# Side-chain swaps in a nanobody against RidA

The target is RidA, an enamine deaminase of the YjgF/YER057c/UK114 family that clears reactive metabolic intermediates. The binder is a 126-residue nanobody.

Target sequence: MASIRRIGSGAPWEEPFGYARAVELPNGLVLVAGCTSVVDGVIAEGGPYDQTVTAFGVALDALKSLGLGADSVVRTRMYLTHARDVEEVGRAHKELFGEVRPVSSMIIVSGFADPSLVVEVEVEAYRDPQEAPGAPGAPGAQGAHGA

Starting nanobody: QVQLQESGGGLVQAGGSLTLSCAVSGLTSDIKIFGWFRQAPGKEREFVAAIKRSDGSTYYTDSVKGRFTISRDNAKNTVFLQMNSLKPEDTAVYYCAAGTVSSPSVITRGILYQYWGQGTQVTVSS

Structure prediction before any mutation:
């Protein structure tokens, strides 16, 4: 049976609460646990825009551990403590993923464990099996037709 | 997988020049941006320069504009930082970095660079 690959990040909650930073399923689906602007145990200062950029940076670092980048992201979820922050969070999302265009949700929640956190993000990614190694001899790329 | 190795650091007098090199191996199609960051003792790492892979657009922090030039040799997968008119304030460890997001508004954010070199020391004596 094909195995699920699990990676950790060393974050302090992973061991006590029994979760991984990311998992990759045999079919190429990758799930990234919720990320906030906490980096190396330190809450990065900043408002909703800055926290969103930092949180997605943490998620992208988890994808890097699996050899994937922002182009692999197919779904994002953003959990916000205040509806007034939707535009700032959305602007950060567009700057990060505007060309990738994942499916996405914003959800208003009552809060997080630390009251200075105003956004948490989740990422789902997909390892495209069609990604070629870049070799010229790759077969089957016949999209051409008679002009 | 992607690995970055800096070279070219050293001791130089104020007003002098150095060229830093970053050898890139294992480059994948998802890499969109290369950057240089620096960290002086007791300070946070700060953005210096970036070059966008797709079109070669370059970006610089204000304190180095007109003195530093970032460039890339595609054939050798090498990124360069030409540093001219060096000042004692430029003394730092310089890091090469690569990331998968290249939007100009966020390229100064180190958290968005997933791959980093080990750093090379630049010391500018007065």
């Amino acid at each position: 049976m094909a195995s699920i690959r699990r990676i950790g990040s060393g974050a302090p909650w992973e061991e006590p609460f029994g979760y991984a930073r990311a998992v990759e399923l045999p079919n190429g689906l990758v799930l990234v646990a919720g990320c906030t602007s906490v980096v190396d145990g330190v809450i990065a200062e900043g408002g909703p825009y800055d926290q969103t950029v930092t949180a997605f940076g943490v998620a992208l670092d988890a994808l890097k551990s699996l050899g994937l980048g922002a182009d692999s992201v197919v779904r994002t979820r953003m959990y916000l403590t205040h509806a007034r922050d939707v535009e700032e969070v959305g602007r950060a999302h567009k700057e990060l993923f505007g060309e990738v265009r994942p499916v996405s949700s914003m959800i208003i929640v009552s809060g997080f464990a630390d009251p200075s956190l105003v956004v948490e993000v989740e990422v789902e990614a997909y390892r495209d099996p069609q990604e070629a190694p870049g070799a010229p001899g790759a077969p089957g790329a016949q999209g051409a037709h008679g002009a | 997988q992607v690995q970055l190795q800096e070279s070219g650091g050293g001791l130089v007098q104020a007003g002098g020049s150095l060229t830093l090199s970053c050898a890139v191996s294992g480059l994948t199609s998802d890499i969109k941006i290369f950057g240089w960051f620096r960290q002086a003792p007791g300070k946070e790492r700060e953005f210096v320069a970036a070059i966008k892979r797709s079109d070669g657009s370059t970006y610089y922090t204000d304190s180095v504009k007109g003195r530093f030039t970032i460039s890339r040799d595609n054939a050798k997968n090498t990124v360069f930082l030409q540093m001219n008119s060096l000042k004692p304030e430029d003394t730092a460890v310089y890091y090469c970095a690569a990331g998968t997001v290249s939007s100009p508004s966020v390229i100064t954010r180190g958290i968005l660079y997933q791959y980093w070199g080990q750093g090379t020391q630049v010391t500018v004596s007065s």

Numbering is sequential along each chain, with no antibody scheme applied. The site on RidA spans helical residues, including Asp50, Val53, Gly57, Leu60, Lys64, Asp71, Glu95 and Leu96, and loop residues Val39 and Gly67 to Gly69. The nanobody meets it with its CDR1 and CDR3 loops.

All structures and binding effects here are computed, and only experiments could confirm them. Each candidate makes one swap in the parent, the best design so far, and is compared with it.

## S105T

What happens when the binder's Ser105, in CDR3, becomes threonine?

Result: Predicted affinity is essentially unchanged, and the parent stays. Threonine keeps serine's hydrogen bond to the target's Glu95 and also rests against that residue, to no evident benefit.

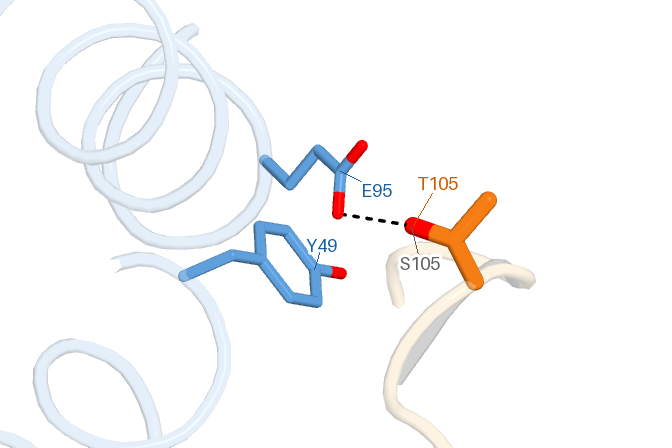
S105T near Tyr49 and Glu95, with the old side chain gray, the new one orange and target residues blue. Only one of the repeated predictions is pictured each time, with dashes for its possible hydrogen bonds; some don't hold up in repeat predictions, and the text doesn't count them.

## T100W

How does tryptophan fare in place of the binder's Thr100, in CDR3?

Result: The candidate ranks far lower and is dropped. Threonine lies against the target's Gly69 and hydrogen-bonds to the Ala70 backbone. With tryptophan, no reliable binding arrangement emerges, perhaps because its rings cannot fit so close to the target's main chain.

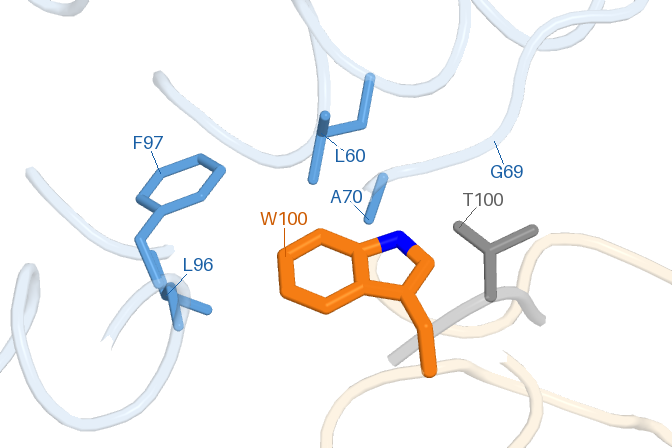
T100W with target residues Leu60, Gly69, Ala70 and Leu96.

## L112Y

What does tyrosine do at the binder's Leu112, in CDR3?

Result: The modelled interface deteriorates sharply, so leucine stays. Leucine sits against the target's Val53 and Leu96. Tyrosine touches both, adds Gly57 and hydrogen-bonds to the Val53 and Gly57 backbones, but the nanobody docks differently. The larger side chain may gain these contacts at the expense of the overall fit.

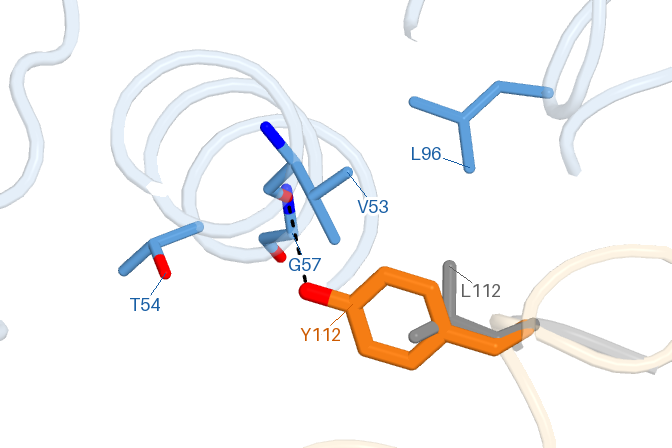
L112Y with target residues Val53, Gly57 and Leu96, the old binder laid onto the new pose.

## R109H

What follows when the binder's Arg109, in CDR3, becomes histidine?

Result: Predicted affinity falls, and the swap is discarded. Arginine forms a salt bridge with the target's Asp50, hydrogen-bonds to Thr54 and leans on Val53. Histidine, shorter and mostly neutral, keeps only Val53. New contacts from the binder's Ser103 to the Glu95 backbone and Val106 to Leu96 apparently cannot compensate.

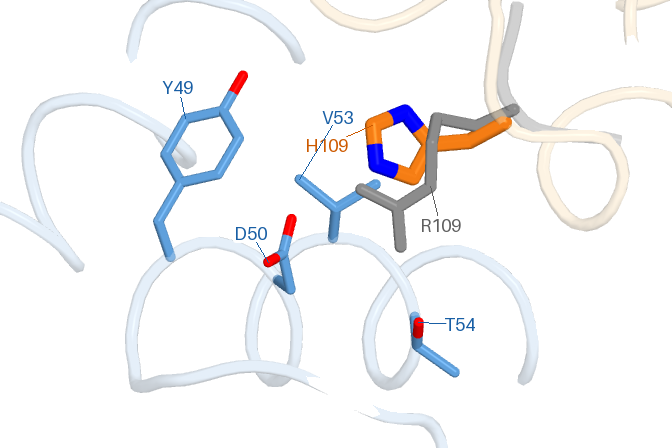
R109H with target residues Asp50, Val53 and Thr54.

## R109Y

And how does tyrosine perform at binder position 109?

Result: This candidate ranks much lower, and arginine remains. Its placement on the target is too uncertain to assign contacts. Tyrosine cannot reproduce the salt bridge to Asp50, and its rigid ring may also fit poorly.

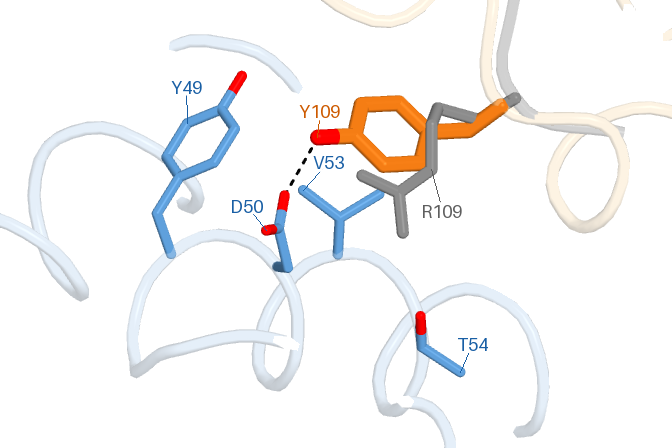
R109Y with target residues Asp50, Val53 and Thr54.

## D30N

What is the effect of changing the binder's Asp30, in CDR1, to asparagine?

Result: Predicted affinity rises, making this candidate the parent. The residue's hydrogen bond moves from the backbone of the target's Gly69 to that of Gly67, and the binder's Ser103 gains one to the Glu95 backbone. Removing a negative charge near the target's Asp71 plausibly eases repulsion.

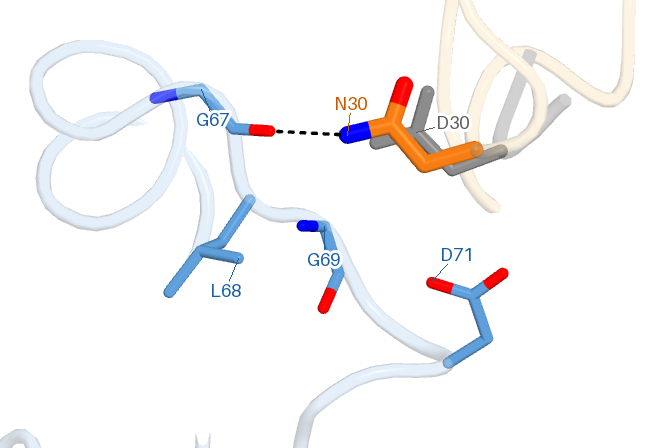
D30N with target residues Gly67, Gly69 and Asp71.

## T100Q

How does glutamine compare with threonine at binder position 100?

Result: The swap is predicted to diminish binding greatly and is not kept. Glutamine preserves the contacts with the target's Gly69 and Ala70, while the binder's Gln114 loses touch with Leu60. That hardly explains so large a drop, though both replacements suggest limited room here.

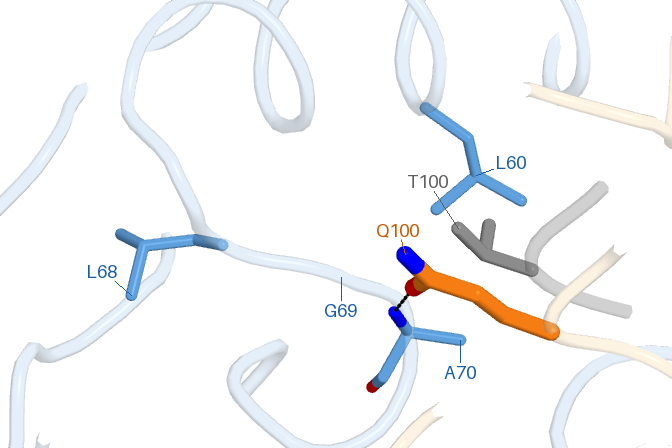
T100Q with target residues Leu60, Gly69 and Ala70.

## K32R

What happens when the binder's Lys32, in CDR1, becomes arginine?

Result: The candidate is predicted to bind more weakly, so lysine stays. Both residues form a salt bridge with the target's Asp71, leaving the loss unexplained by the contacts. Conserving a charge does not guarantee an equivalent design.

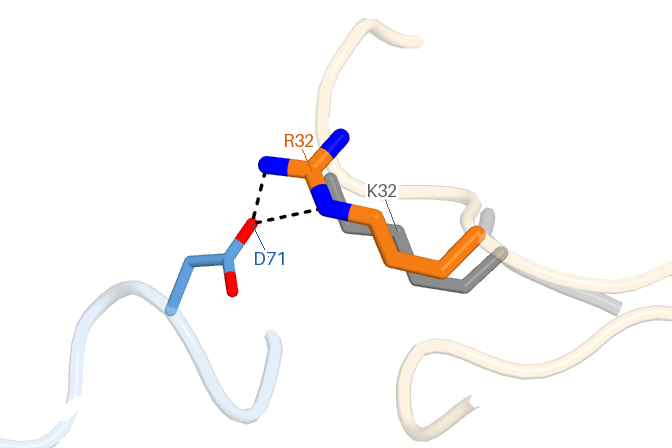
K32R with the target's Asp71.

## I111F

What does phenylalanine do in place of the binder's Ile111, in CDR3?

Result: It ranks far lower, and the parent stands. Isoleucine nestles against the target's Val39 and Gly57, whereas the candidate finds no dependable docking position. Both side chains are hydrophobic, so the ring's size or shape is the likely obstacle.

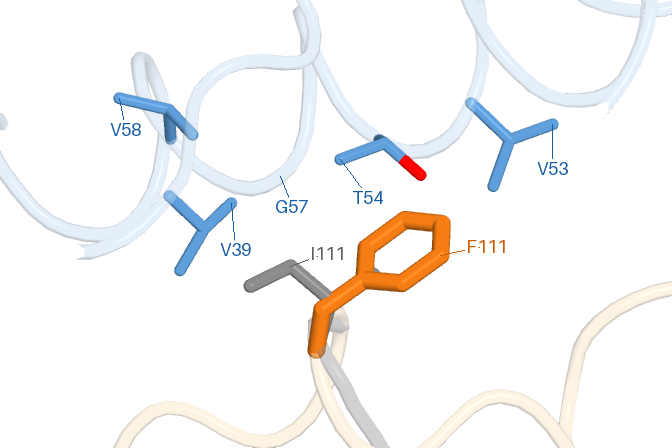
I111F with target residues Val39 and Gly57, the variant laid onto the earlier design's pose.

## N30R

How does arginine fare in place of the binder's Asn30?

Result: The modelled interface deteriorates, and asparagine is retained. Arginine keeps the hydrogen bond to the target's Gly67 backbone, touches Leu68, hydrogen-bonds to Ser72 and forms a salt bridge with Asp71. However, the binder's Lys32 loses its own bridge to Asp71, suggesting that the positive side chains compete for one partner.

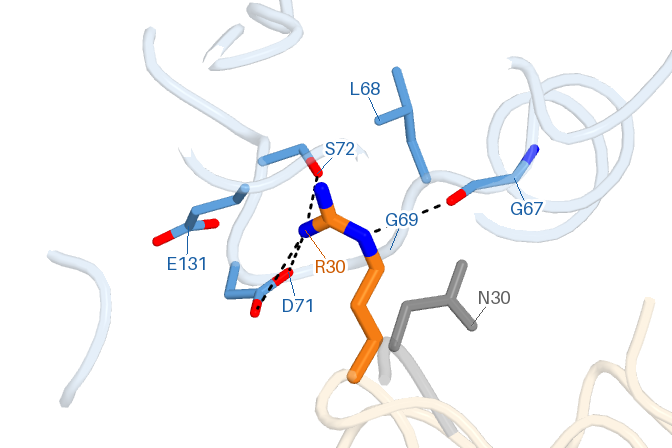
N30R with target residues Gly67, Leu68, Asp71 and Ser72.

## S105N

What follows when the binder's Ser105 becomes asparagine?

Result: The candidate ranks about level with the parent, which stays. In this background both serine and asparagine touch the target's Glu95 and hydrogen-bond to it. Small neutral polar residues seem interchangeable here.

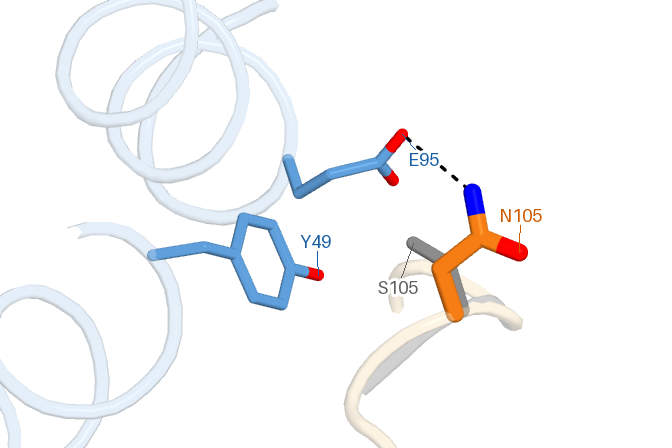
S105N with target residues Tyr49 and Glu95.

## S103L

What is the effect of leucine at the binder's Ser103, in CDR3?

Result: Predicted affinity falls steeply, and the swap is dropped. Serine touches the target's Glu95 and hydrogen-bonds to its backbone. Leucine contacts Glu95 and Leu96 but lacks a hydroxyl, and the bond disappears. Added bulk and lost polarity could both contribute.

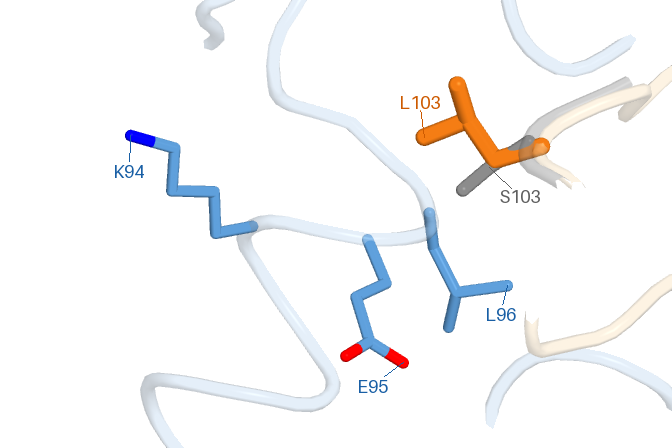
S103L with target residues Glu95 and Leu96.

## L112V

How does valine perform in place of the binder's Leu112?

Result: The candidate is predicted to bind much more weakly, so leucine remains. The shorter valine only grazes the target's Val53 and Leu96, although the binder's Val106 picks up contact with Leu96. Taken with tyrosine, this suggests a hydrophobic patch well matched to leucine's size.

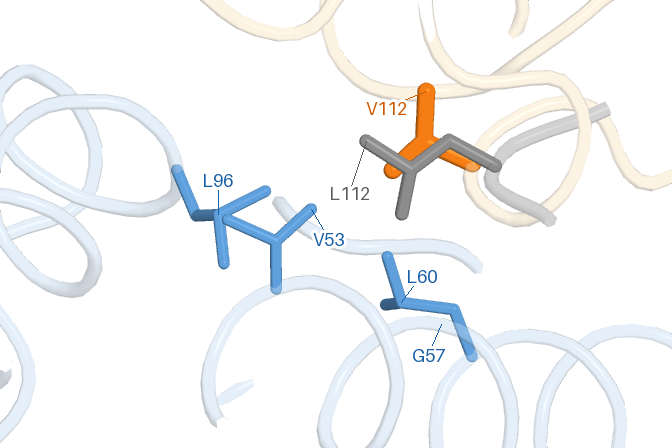
L112V with target residues Val53 and Leu96.

## N30V

What happens when the binder's Asn30 becomes valine?

Result: Predicted affinity holds roughly steady, and the parent is kept. The hydrogen bond to the target's Gly67 backbone gives way to nonpolar contact with Leu68, apparently an even trade. This fits the idea that asparagine helps chiefly by removing aspartate's charge.

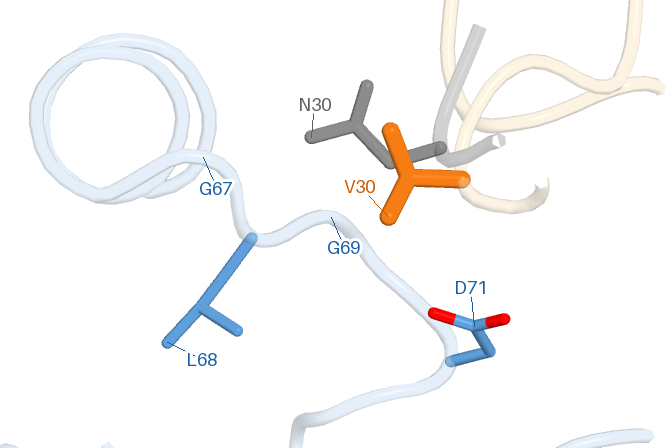
N30V with target residues Gly67 and Leu68.

## S105K

How does lysine compare with serine at binder position 105?

Result: The swap is predicted to boost binding and joins Asn30 in the new parent. Lysine still lies against the target's Glu95 but replaces the hydrogen bond with a salt bridge. The binder's Ser103 gains a further hydrogen bond to Glu95, and Val106 now touches it too. Since threonine and asparagine make little difference, positive charge with long reach probably matters.

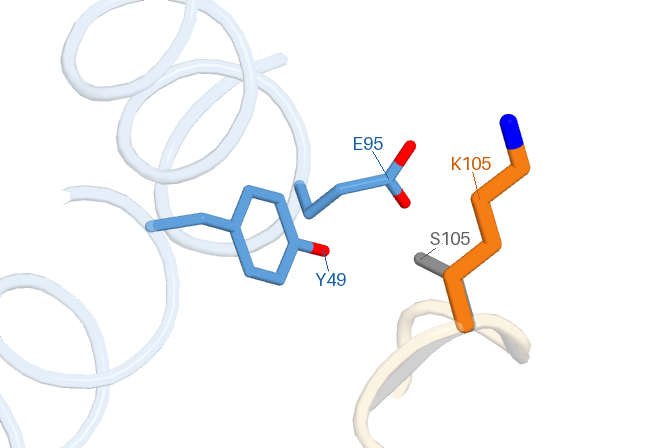
S105K with target residues Tyr49 and Glu95.

## N30H

What does histidine do in place of the binder's Asn30?

Result: The modelled interface improves, and this candidate becomes the parent. Histidine gives up the Gly67 backbone bond, lies across the target's Leu68, Gly69 and Asp71, and hydrogen-bonds to Asp71. The binder's Gln114 loses a backbone hydrogen bond with Lys64. Unlike arginine, histidine leaves the Lys32 salt bridge intact, which may explain its advantage.

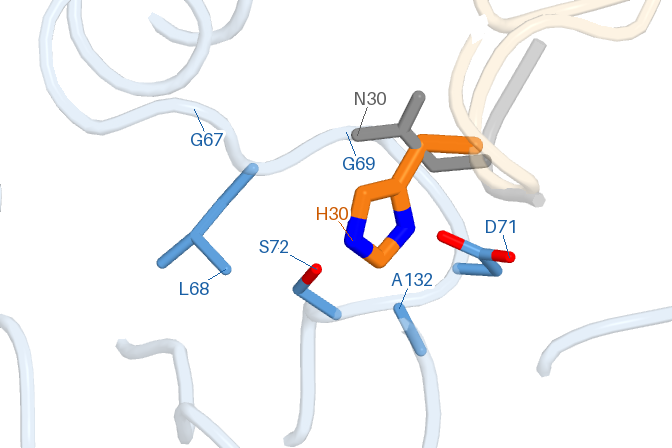
N30H with target residues Gly67, Leu68, Gly69 and Asp71.

## H30I

How does isoleucine fare in place of the binder's His30?

Result: Predicted affinity falls sharply, so histidine stays. Isoleucine still touches the target's Leu68 and Gly69 but neither contacts nor hydrogen-bonds to Asp71. The binder's Lys32 also sits less snugly against Asp71, while Gln114 regains its backbone bond with Lys64. Reduced engagement of Asp71 is the likely cost.

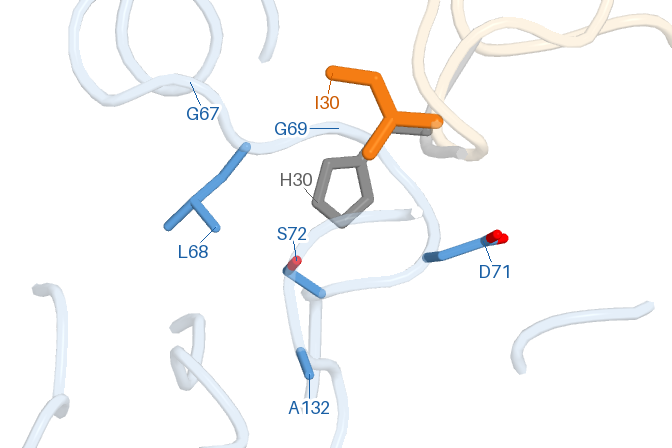
H30I with target residues Leu68, Gly69 and Asp71.

## S103K

What follows when the binder's Ser103 becomes lysine?

Result: The candidate ranks far lower and is set aside. Serine touches the target's Glu95 and hydrogen-bonds to both its backbone and side chain. With lysine, the complex cannot be modelled with confidence. Its charge should suit glutamate, so, as with leucine, bulk or the missing hydroxyl may be responsible.

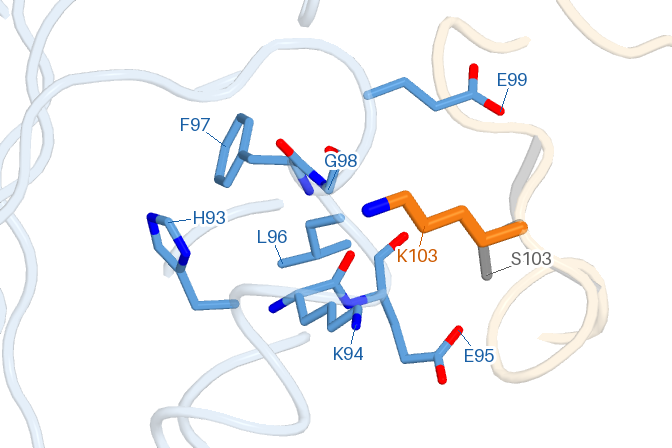
S103K with target residues Lys94, Glu95 and Leu96, the variant laid onto the earlier design's pose.

## The resulting design

The best design carries D30H, reached by way of asparagine, and S105K. It ranks far higher than the starting nanobody, and its interface is predicted with confidence.

Final sequence: QVQLQESGGGLVQAGGSLTLSCAVSGLTSHIKIFGWFRQAPGKEREFVAAIKRSDGSTYYTDSVKGRFTISRDNAKNTVFLQMNSLKPEDTAVYYCAAGTVSSPKVITRGILYQYWGQGTQVTVSS

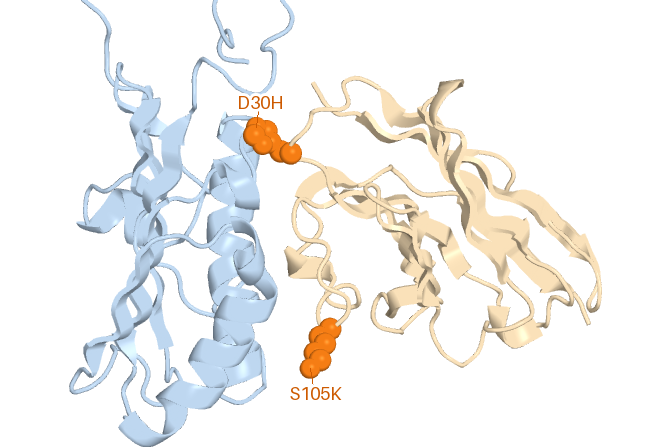
The final complex, with the target pale blue, the binder pale orange and the changed side chains, His30 and Lys105, as orange spheres.

## What RidA wants from a binder

The predictions favor a suitable partner for each acidic residue at this site. The target's Asp50 pairs with the binder's Arg109. Asp71 prefers Lys32, supported by a hydrogen bond from His30. Glu95 favors a positive side chain at binder position 105 and a small hydroxyl-bearing one at 103.

Elsewhere, the models reward close fit: the binder's Leu112 against Val53 and Leu96, Ile111 against Gly57, and compact Thr100 against Gly69 and Ala70. The binder's Val101, Val106, Gln114 and Tyr115 also make contact, but their preferences are untested.

The predictions argue against larger residues at binder positions 100, 103 and 111, tyrosine or valine at 112, histidine or tyrosine at 109, and arginine at 32. At position 30, they favor histidine over acidic, aliphatic or long basic side chains. Added contacts are best judged by what they displace.